# Reshaping an antibody interface against gpW

The target is a gpW family head-tail joining protein from Brevundimonas: MTTPAQCLVEAEAAYHALMTGRAAVTVTDQSGESITYGRARASDLAGYITNLKQQISGRPSPKTIRFRTSKGI

The starting binder is an antibody Fv: VH: QVQLQESGPGLVQPSQSLSITCTVSGFSLTRNVIHWVRQSPGKGLEWLGVIPIYGGPDYNAAFISRLSISKDNSKSQVFFKMNSLQTNDTAIYFCVRDEGRQQGLDYWGQGTLVTVSA VL: DVLMTQTPLSLPVSLGDQASISCRSSQTFDDSDDAAFFEWYLQKPGQSPKLLIYKASIRDSGVPDRFSGSGSGTDFTLKISRVEAADLGVYYCFQTLELPLTFGGGTKLEIK

Predicted starting complex, target first:
């Protein structure tokens, strides 16, 4: 099982390699599946990196019902 | 089994908008990329754009001013909208799967014919 | 945009012959990793295109071994060692190296 932090390290290294001349890079996603990004799809990998960063910085600690998330709209 | 099904209007008048829904089954949009391709007698196969697993769509620059691609992962649907159609937009429109492993466009929908005629 | 030029436009053959279809790119695929961004498709009459070859030389699942792809740089070739009736249709090359992704103009394989 791969954590968001482990995936992020791999994804950022892959993005750097792609931006510095590799034609394609392959990363393992959070489910353990391989995803390949070519130069034409570098923005897809950037989107994945952004998603992982959001999971890490926005990942909630375990919460009790005293948290205000129960408000429906 | 992997399937993609395009649903479009068939006949469109010039200057109108085109909306096509691609409904997929046998795979998840959270793990697969969808491309849009059209085929016309005058231009053959043209790649129009792509909606990736993460992030926003990318478009062929020739269409970017009038094309919008979006998806709803939970409904297994991809949405294609193109504005300001002209007669040379008459084509068969395909949605196409890409597993994102550099293994090609492996499943194509049957295509939907869109005719633009006054 | 990367221009993909296929030759010939029409290729008449007899069944059992070898067929050879060429695709030239306006932009070089400089190393073996760039060959990963080159594909061949077959569209039979009345059908959607079907993936034949990806990464320039790897056959998709279920594609007979009489199909072979090769090439590097700007020049790519698809060969069919023994043409069968099921092989008739239009062949397209496709590049995924640069946006927009582009197809070749097609090569029609047909009986003499």
């Amino acid at each position: 099982m791969t954590t968001p932090a482990q995936c992020l390290v791999e994804a950022e290294a892959a993005y750097h390699a792609l931006m510095t001349g590799r034609a394609a890079v392959t990363v393992t996603d959070q489910s353990g599946e391989s995803i390949t990004y070519g130069r034409a799809r570098a923005s897809d990998l950037a989107g994945y990196i952004t998603n992982l960063k959001q999971q890490i910085s926005g990942r909630p600690s375990p919460k009790t019902i005293r948290f205000r998330t129960s408000k429906g709209i | 089994q992997v399937q993609l099904q395009e649903s479009g209007p068939g006949l469109v008048q010039p200057s109108q908008s085109l909306s096509i829904t691609c409904t997929v089954s046998g795979f998840s949009l959270t793990r697969n990329v969808i491309h849009w391709v059209r085929q016309s007698p005058g231009k053959g196969l043209e790649w129009l754009g792509v909606i990736p697993i993460y992030g926003g769509p990318d478009y062929n620059a020739a269409f970017i001013s009038r094309l919008s691609i979006s998806k709803d992962n939970s409904k297994s649907q991809v949405f294609f909208k193109m504005n300001s159609l002209q007669t040379n937009d008459t084509a068969i429109y395909f949605c196409v799967r890409d597993e994102g492993r550099q293994q090609g466009l492996d499943y194509w929908g049957q295509g939907t014919l869109v005719t633009v005629s006054a | 945009d990367v221009l993909m030029t296929q030759t010939p436009l029409s290729l008449p053959v007899s069944l059992g012959d070898q067929a050879s279809i060429s695709c030239r790119s306006s932009q070089t695929f400089d190393d073996s990793d760039d060959a990963a961004f080159f594909e061949w498709y077959l569209q039979k009459p009345g059908q959607s295109p079907k993936l034949l070859i990806y990464k320039a030389s790897i056959r998709d699942s279920g594609v007979p071994d009489r199909f072979s792809g090769s090439g590097s740089g700007t020049d790519f070739t698809l060969k069919i060692s023994r043409v069968e009736a099921a092989d008739l249709g239009v062949y397209y090359c496709f590049q995924t190296l640069e946006l927009p992704l582009t197809f070749g103009g097609g090569t029609k394989l047909e009986i003499k």

Binder residues carry the prefix H: (heavy chain) or L: (light chain), and unprefixed residues belong to the target. Numbering runs sequentially along each chain and follows no antibody scheme.

At the outset, CDR-H2 lies against a target helix bearing Ser43, Asp44, Gly47, Tyr48 and Asn51. CDR-H3 reaches the strand residues Glu33 and Thr36 and the loop residue Arg41, while CDR-H1 meets Ser31 and Glu33. The light chain covers Arg22 to Ala24 and Gly38 to Ala40. All structures and binding effects here are computed, not measured.

## Step 1: H:I53P

Does H:I53P cost us anything in binding to the target?

Prediction: Yes, a great deal of binding is lost. H:Ile53 in CDR-H2 only grazes Ile35, yet the proline variant cannot be placed reliably on the target. Proline restricts the backbone and lacks an amide hydrogen, so it may disturb the loop itself.

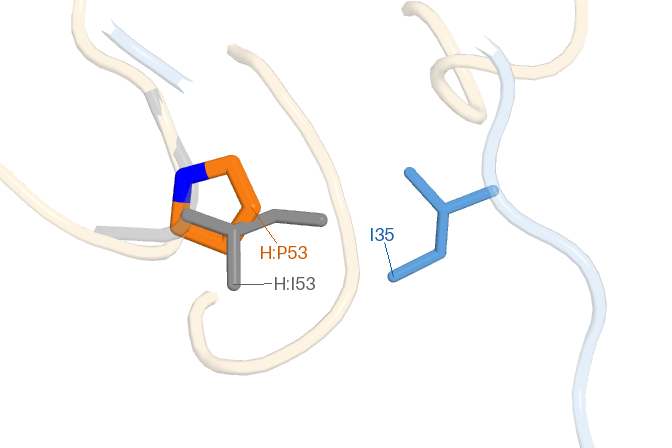
H:I53P overlaid on the earlier pose near Ile35, with the old side chain gray, the new one orange and the target blue. The close-ups each come from a single predicted structure, whose polar contacts are dashed; a bond that most other predictions lack is treated as absent in the text.

## Step 2: H:P52W

Compare the H:P52W variant with the running best: which binds more tightly?

Prediction: The variant, by a wide margin, and it becomes the running best. H:Pro52 rests against Asp44, whereas tryptophan spans Arg41 and Asp44 and hydrogen-bonds to Ser43.

The binder shifts, the backbones of H:Ile53, H:Tyr54 and H:Gly55 form hydrogen bonds to Asp44, and H:Asp58 no longer sits close to that like charge. The broad indole probably helps both by adding contact surface and by reseating the loop.

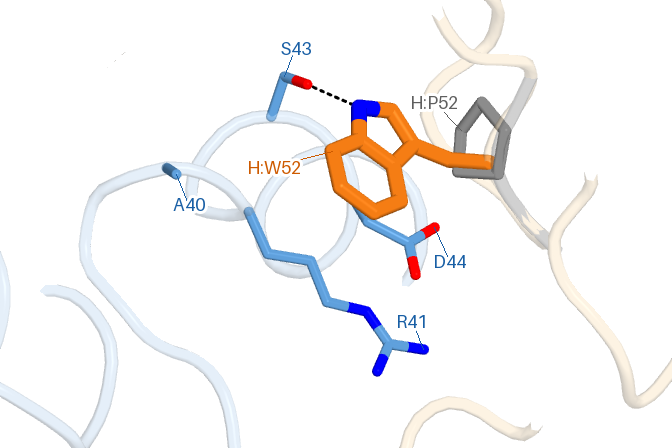
H:P52W beside Arg41, Ser43 and Asp44, with the old binder overlaid on the new pose.

## Step 3: H:G55T and L:F37L

Which direction does binding move with H:G55T and L:F37L?

Prediction: Sharply downward. Threonine presses against Ser43 and Asp44 but lacks glycine's backbone bond to Asp44. In CDR-L1, leucine hardly reaches Ala23, Ala24 and Gly38, which phenylalanine covers. A salt bridge forms between H:Asp98 and Arg41, while one between L:Glu98 and Arg39 breaks. Either replacement could be responsible.

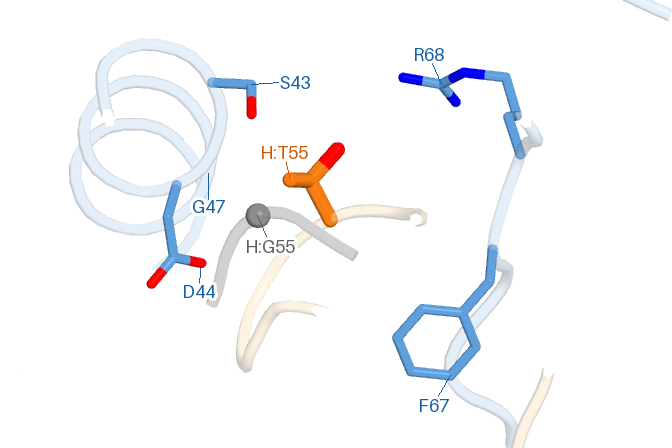
H:G55T with Ser43, Asp44 and Gly47.

## Step 4: H:I53Y and L:F37Q

How does a binder with H:I53Y and L:F37Q fare against the running best?

Prediction: It probably falls far short. H:Tyr53 keeps the backbone bond to Asp44, and the shifted pose pairs H:Arg101 with Asp29, but L:Gln37 only brushes Ala23, Ala24 and Gly38. As in step 3, this patch of small residues may prefer a flat ring, though neither step isolates that effect.

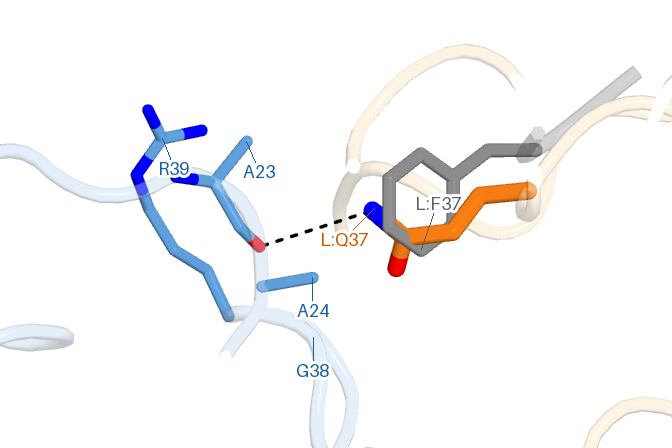
L:F37Q with Ala23, Ala24 and Gly38.

## Step 5: L:D33K

Should L:D33K be considered a gain-of-binding variant?

Prediction: No, the effect is about neutral. In the running best, L:Asp33 of CDR-L1 has no lasting target contact. Lysine brings a positive charge near Arg22 without evident penalty, perhaps because water screens the repulsion.

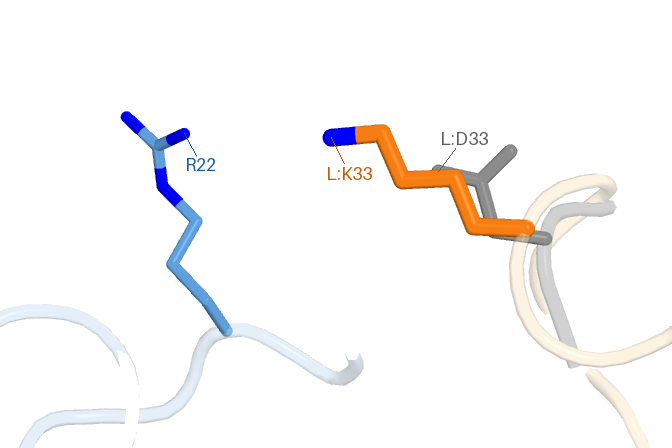
L:D33K with Arg22.

## Step 6: H:W52K and H:Y54G

Do H:W52K and H:Y54G cost us anything in binding?

Prediction: Yes, the loss is large. The pair removes both the indole lying on Arg41 and Asp44 and the ring lying on Gly47, Tyr48 and Asn51. No dependable bound arrangement emerges, plausibly because CDR-H2 gives up so much contact surface at once.

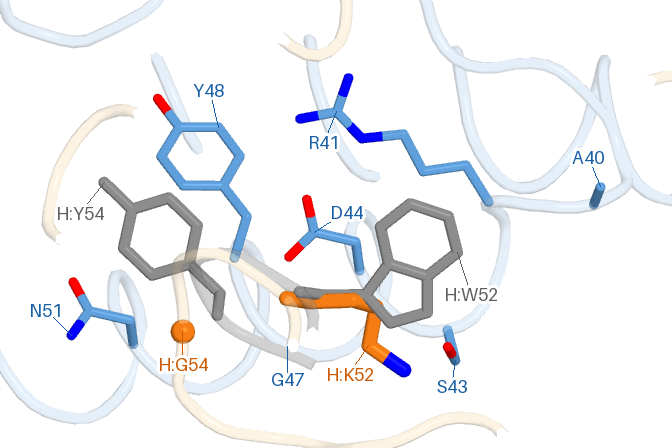
H:W52K and H:Y54G overlaid on the earlier pose, with Arg41, Asp44, Gly47, Tyr48 and Asn51.

## Step 7: H:Y54M

Which binds more tightly, the H:Y54M variant or the running best?

Prediction: The running best does. Methionine still meets Gly47, Tyr48 and Asn51 and keeps its backbone bond to Asp44, but the binder moves and H:Gly55 loses its own bond to Asp44. A rigid ring may fit the flat spot over Gly47 better than a flexible chain.

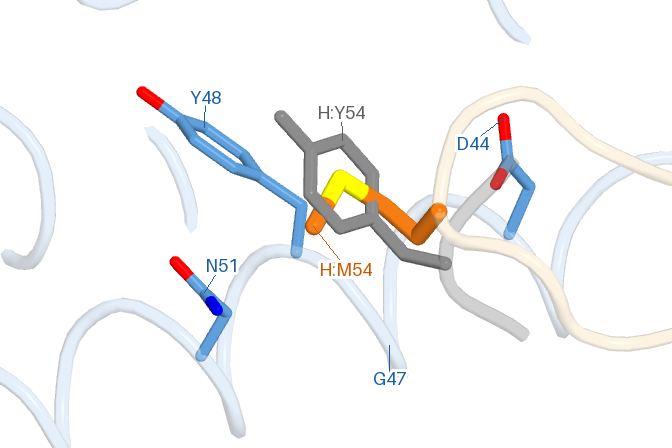
H:Y54M with Asp44, Gly47, Tyr48 and Asn51.

## Step 8: H:Q103N

Which direction does binding move with H:Q103N?

Prediction: Nowhere; it stays roughly flat. Neither glutamine nor the shorter asparagine engages the target consistently from this CDR-H3 position.

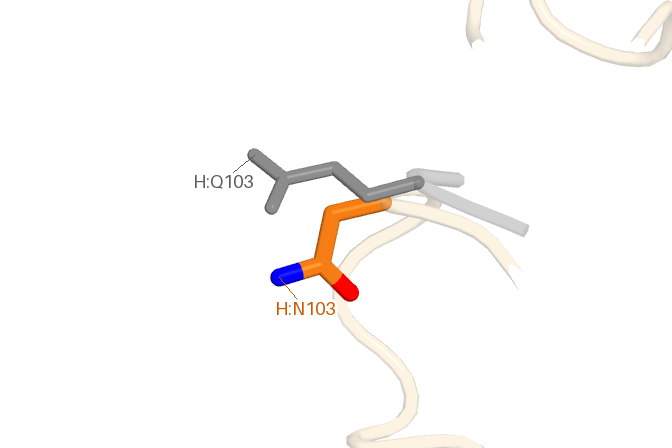
H:Q103N, with no target residue near enough to draw.

## Step 9: L:L97Y

How does L:L97Y affect this binder compared with the running best?

Prediction: It probably matches the reference. L:Leu97 in CDR-L3 skims Arg39 and Ala40, while tyrosine hydrogen-bonds to Arg39. Losses elsewhere may offset that bond: H:Arg101 parts from Glu33, L:Glu98 from Arg39, and L:Phe37 from Ala24.

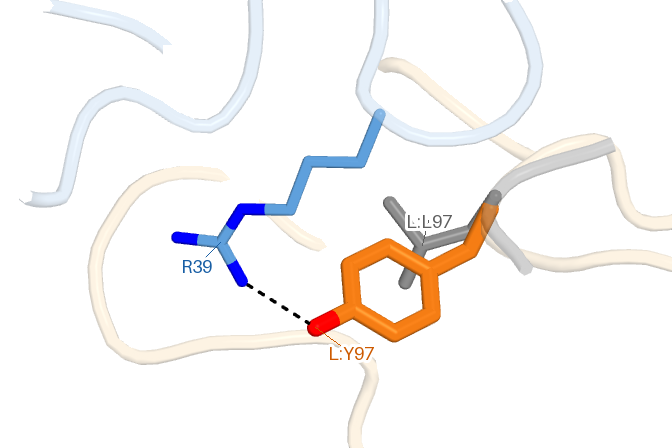
L:L97Y with Arg39.

## Step 10: H:Y54L and H:P57W

Should H:Y54L with H:P57W count as a gain-of-binding variant?

Prediction: No, it loses binding heavily. Leucine keeps Gly47 and Asn51 but lets go of Tyr48, and H:Trp57 merely grazes Arg66 from a previously idle position. In the altered pose L:Asp31 meets Ala23, but heavy-chain positions 53 to 55 lose their backbone bonds to Asp44, a likely source of the damage.

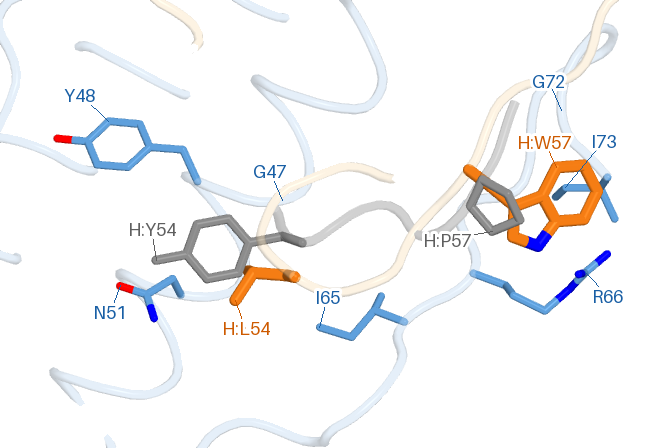
H:Y54L and H:P57W with Gly47, Tyr48, Asn51 and Arg66, the old binder overlaid on the new pose.

## Step 11: H:G56N and H:G100K

Do H:G56N and H:G100K cost us anything in binding?

Prediction: No, they gain binding, and both join H:P52W in the running best. H:Asn56 hydrogen-bonds to the Ser43 backbone, where glycine has no stable contact. In CDR-H3, H:Lys100 trades glycine's backbone bond to Arg41 for salt bridges with Asp29 and Glu33, and lies against Ile35. A long chain with a positive tip seems suited to this mixed hydrophobic and acidic patch.

As the binder resettles, H:Asp98 pairs with Arg41 and H:Gln102 bonds to the Thr36 backbone. H:Trp52 exchanges its Ser43 hydrogen bond for packing, and H:Tyr54 and H:Gly55 release Asp44. The credit belongs to the replacements jointly.

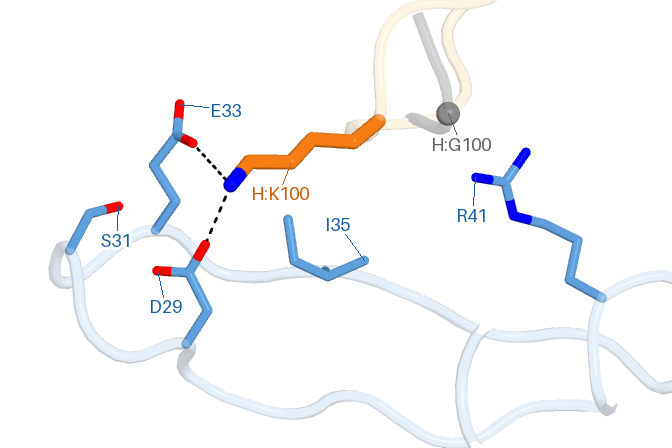
H:G100K with Asp29, Glu33, Ile35 and Arg41.

## Step 12: L:D33E

Compare the L:D33E variant with the running best: which binds more tightly?

Prediction: Neither; they look equivalent. Aspartate now lightly touches Ala24, and the longer glutamate forms a salt bridge with Arg22. Together with step 5, this suggests that charge near Arg22 matters little.

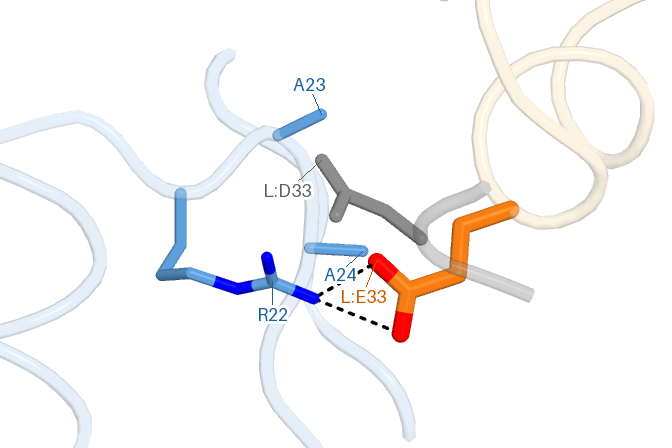
L:D33E with Arg22, Ala23 and Ala24.

## Step 13: H:I53F and L:D33S

Which way does binding move with H:I53F and L:D33S?

Prediction: Downward. H:Phe53 loses the backbone bond to Asp44 and scarcely touches it, while L:Ser33 gives up a faint contact with Ala24. Since light-chain position 33 tolerates other changes, the heavy-chain replacement is the likelier cause.

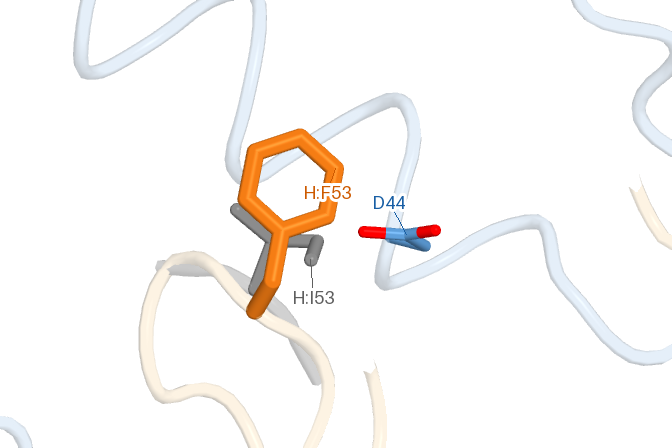
H:I53F beside Asp44, with the old binder overlaid on the new pose.

## Step 14: H:W52R and L:L97T

How does a binder with H:W52R and L:L97T compare with the running best?

Prediction: It probably underperforms the reference. Arginine forms a salt bridge with Asp44 and hydrogen-bonds to Ser43 and the Ala40 backbone, and L:Thr97 gains a backbone bond to Ala40. However, tryptophan's packing against Arg41 and Ser43 disappears, H:Ile53 releases Asp44, and H:Gln102 moves from Thr36 to bond with Arg41 and Asp44. New polar bonds must displace water, so they may not repay these losses.

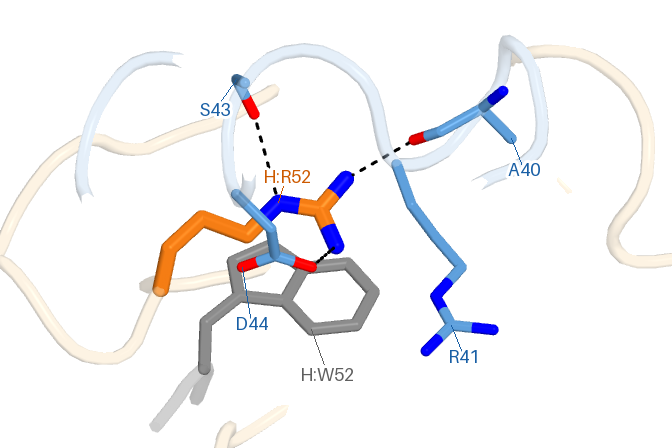
H:W52R with Ala40, Arg41, Ser43 and Asp44.

## Step 15: H:R101G and L:D33L

Should H:R101G with L:D33L be considered a gain-of-binding variant?

Prediction: No, binding is about unchanged. H:Arg101 only skims Glu33 to Ile35, glycine only skims Arg41, and L:Leu33 stays as loose on Ala24 as aspartate. H:Gln102 leaves Thr36 and Arg41 for Glu33, while CDR-L3 gains contacts with Arg39 and Ala40, changes that may balance.

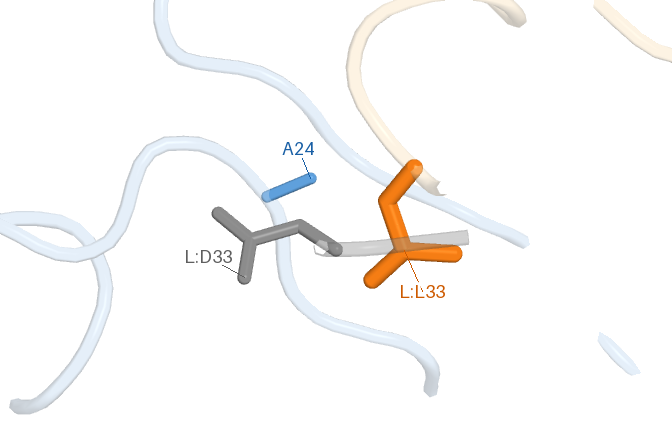
L:D33L beside Ala24, with the old binder overlaid on the new pose.

## Step 16: H:Y54F and H:P57R

Do H:Y54F and H:P57R cost us any binding?

Prediction: No cost; binding holds. Phenylalanine covers Gly47, Tyr48 and Asn51 as tyrosine does, suggesting that the ring matters more than the hydroxyl. H:Arg57, like proline, finds no regular partner, and H:Asn56 adds packing against Ser43.

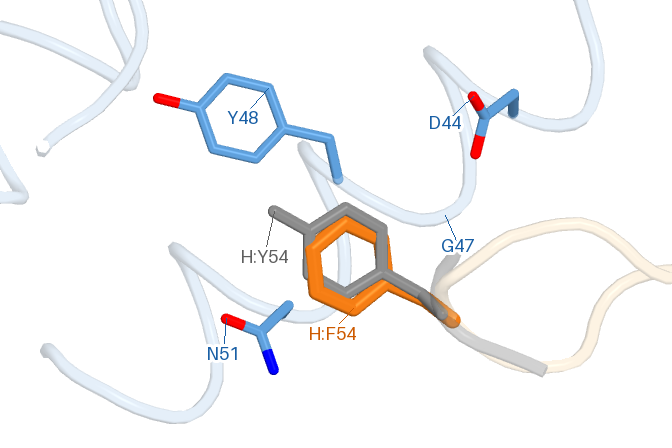
H:Y54F with Gly47, Tyr48 and Asn51.

## Step 17: L:D30E

Which holds the target more tightly, the L:D30E variant or the running best?

Prediction: Neither; they look alike. The replacement lengthens a CDR-L1 side chain and keeps its charge, and neither version makes sustained contact with the target.

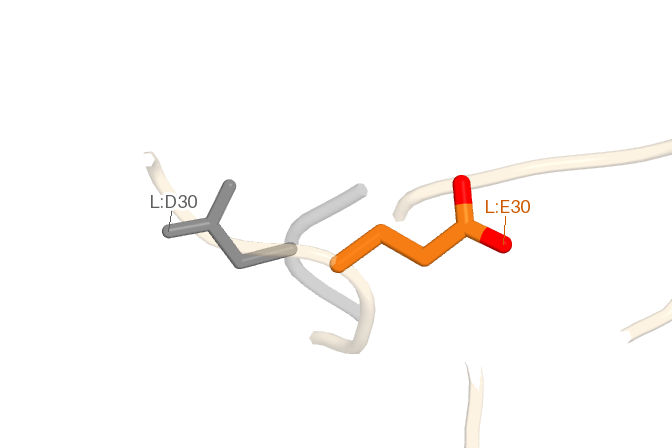
L:D30E, with no target residue near enough to draw.

## Step 18: H:K100R and L:E98W

Which direction does binding move with H:K100R and L:E98W?

Prediction: It stays about level. The pose changes, and arginine bonds to Tyr37 and Asp44 in place of lysine's Asp29, Glu33 and Ile35 contacts. L:Trp98, like glutamate, remains peripheral near Ala40. H:Gln102 rearranges on Thr36 and leaves Arg41, and L:Leu97 gains a backbone bond to Ala40. One set of contacts appears to substitute for another.

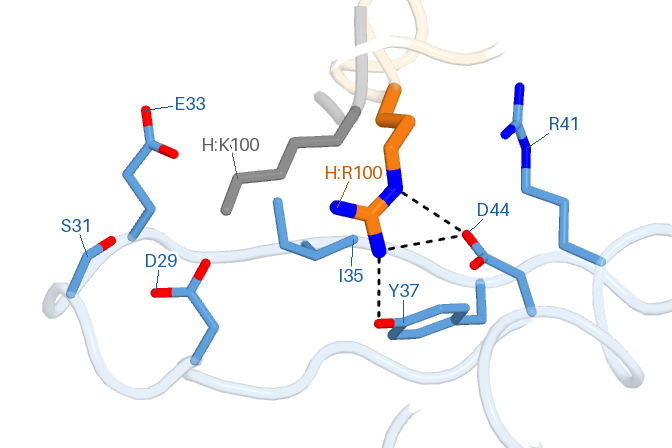
H:K100R with Asp29, Glu33, Ile35, Tyr37 and Asp44.

## What this target wants

The best design comes from step 11, carries H:P52W, H:G56N and H:G100K, and is predicted to bind far better than the start: VH: QVQLQESGPGLVQPSQSLSITCTVSGFSLTRNVIHWVRQSPGKGLEWLGVIWIYGNPDYNAAFISRLSISKDNSKSQVFFKMNSLQTNDTAIYFCVRDEKRQQGLDYWGQGTLVTVSA VL: DVLMTQTPLSLPVSLGDQASISCRSSQTFDDSDDAAFFEWYLQKPGQSPKLLIYKASIRDSGVPDRFSGSGSGTDFTLKISRVEAADLGVYYCFQTLELPLTFGGGTKLEIK

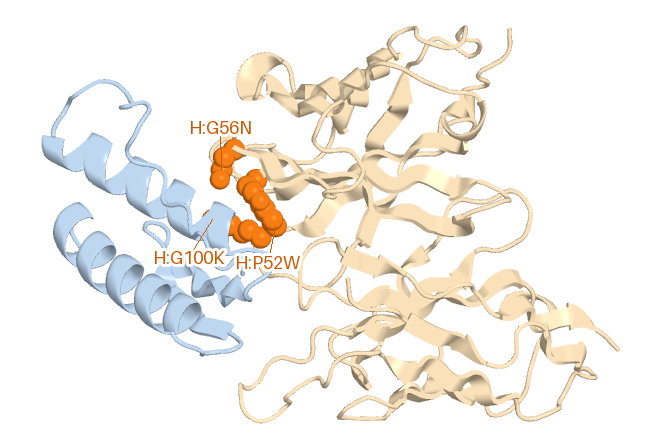
The final complex, with the target pale blue, the binder pale orange and the side chains changed from the start as orange spheres.

The predictions favor an aromatic CDR-H2 against the helix. The clearest case is H:Trp52 across Arg41, Ser43 and Asp44, followed by tyrosine or phenylalanine at heavy-chain position 54 over Gly47, Tyr48 and Asn51. They also favor keeping H:Ile53 with its backbone bond to Asp44 and, as a pair, H:Asn56 at Ser43 and H:Lys100 at Asp29 and Glu33.

Around this core, the modelled interface matches charges, with H:Arg31 at Glu33 and H:Asp98 at Arg41, and sets the nonpolar L:Phe37 on Ala24 and Gly38 and L:Leu99 on Ala40.

The predictions argue against proline at heavy-chain position 53 and against giving up the rings of H:Trp52, H:Tyr54 or L:Phe37, although the evidence for the last comes only from paired replacements. They offer little reward for pursuing Arg22 or Arg39 with extra polar contacts from the light chain.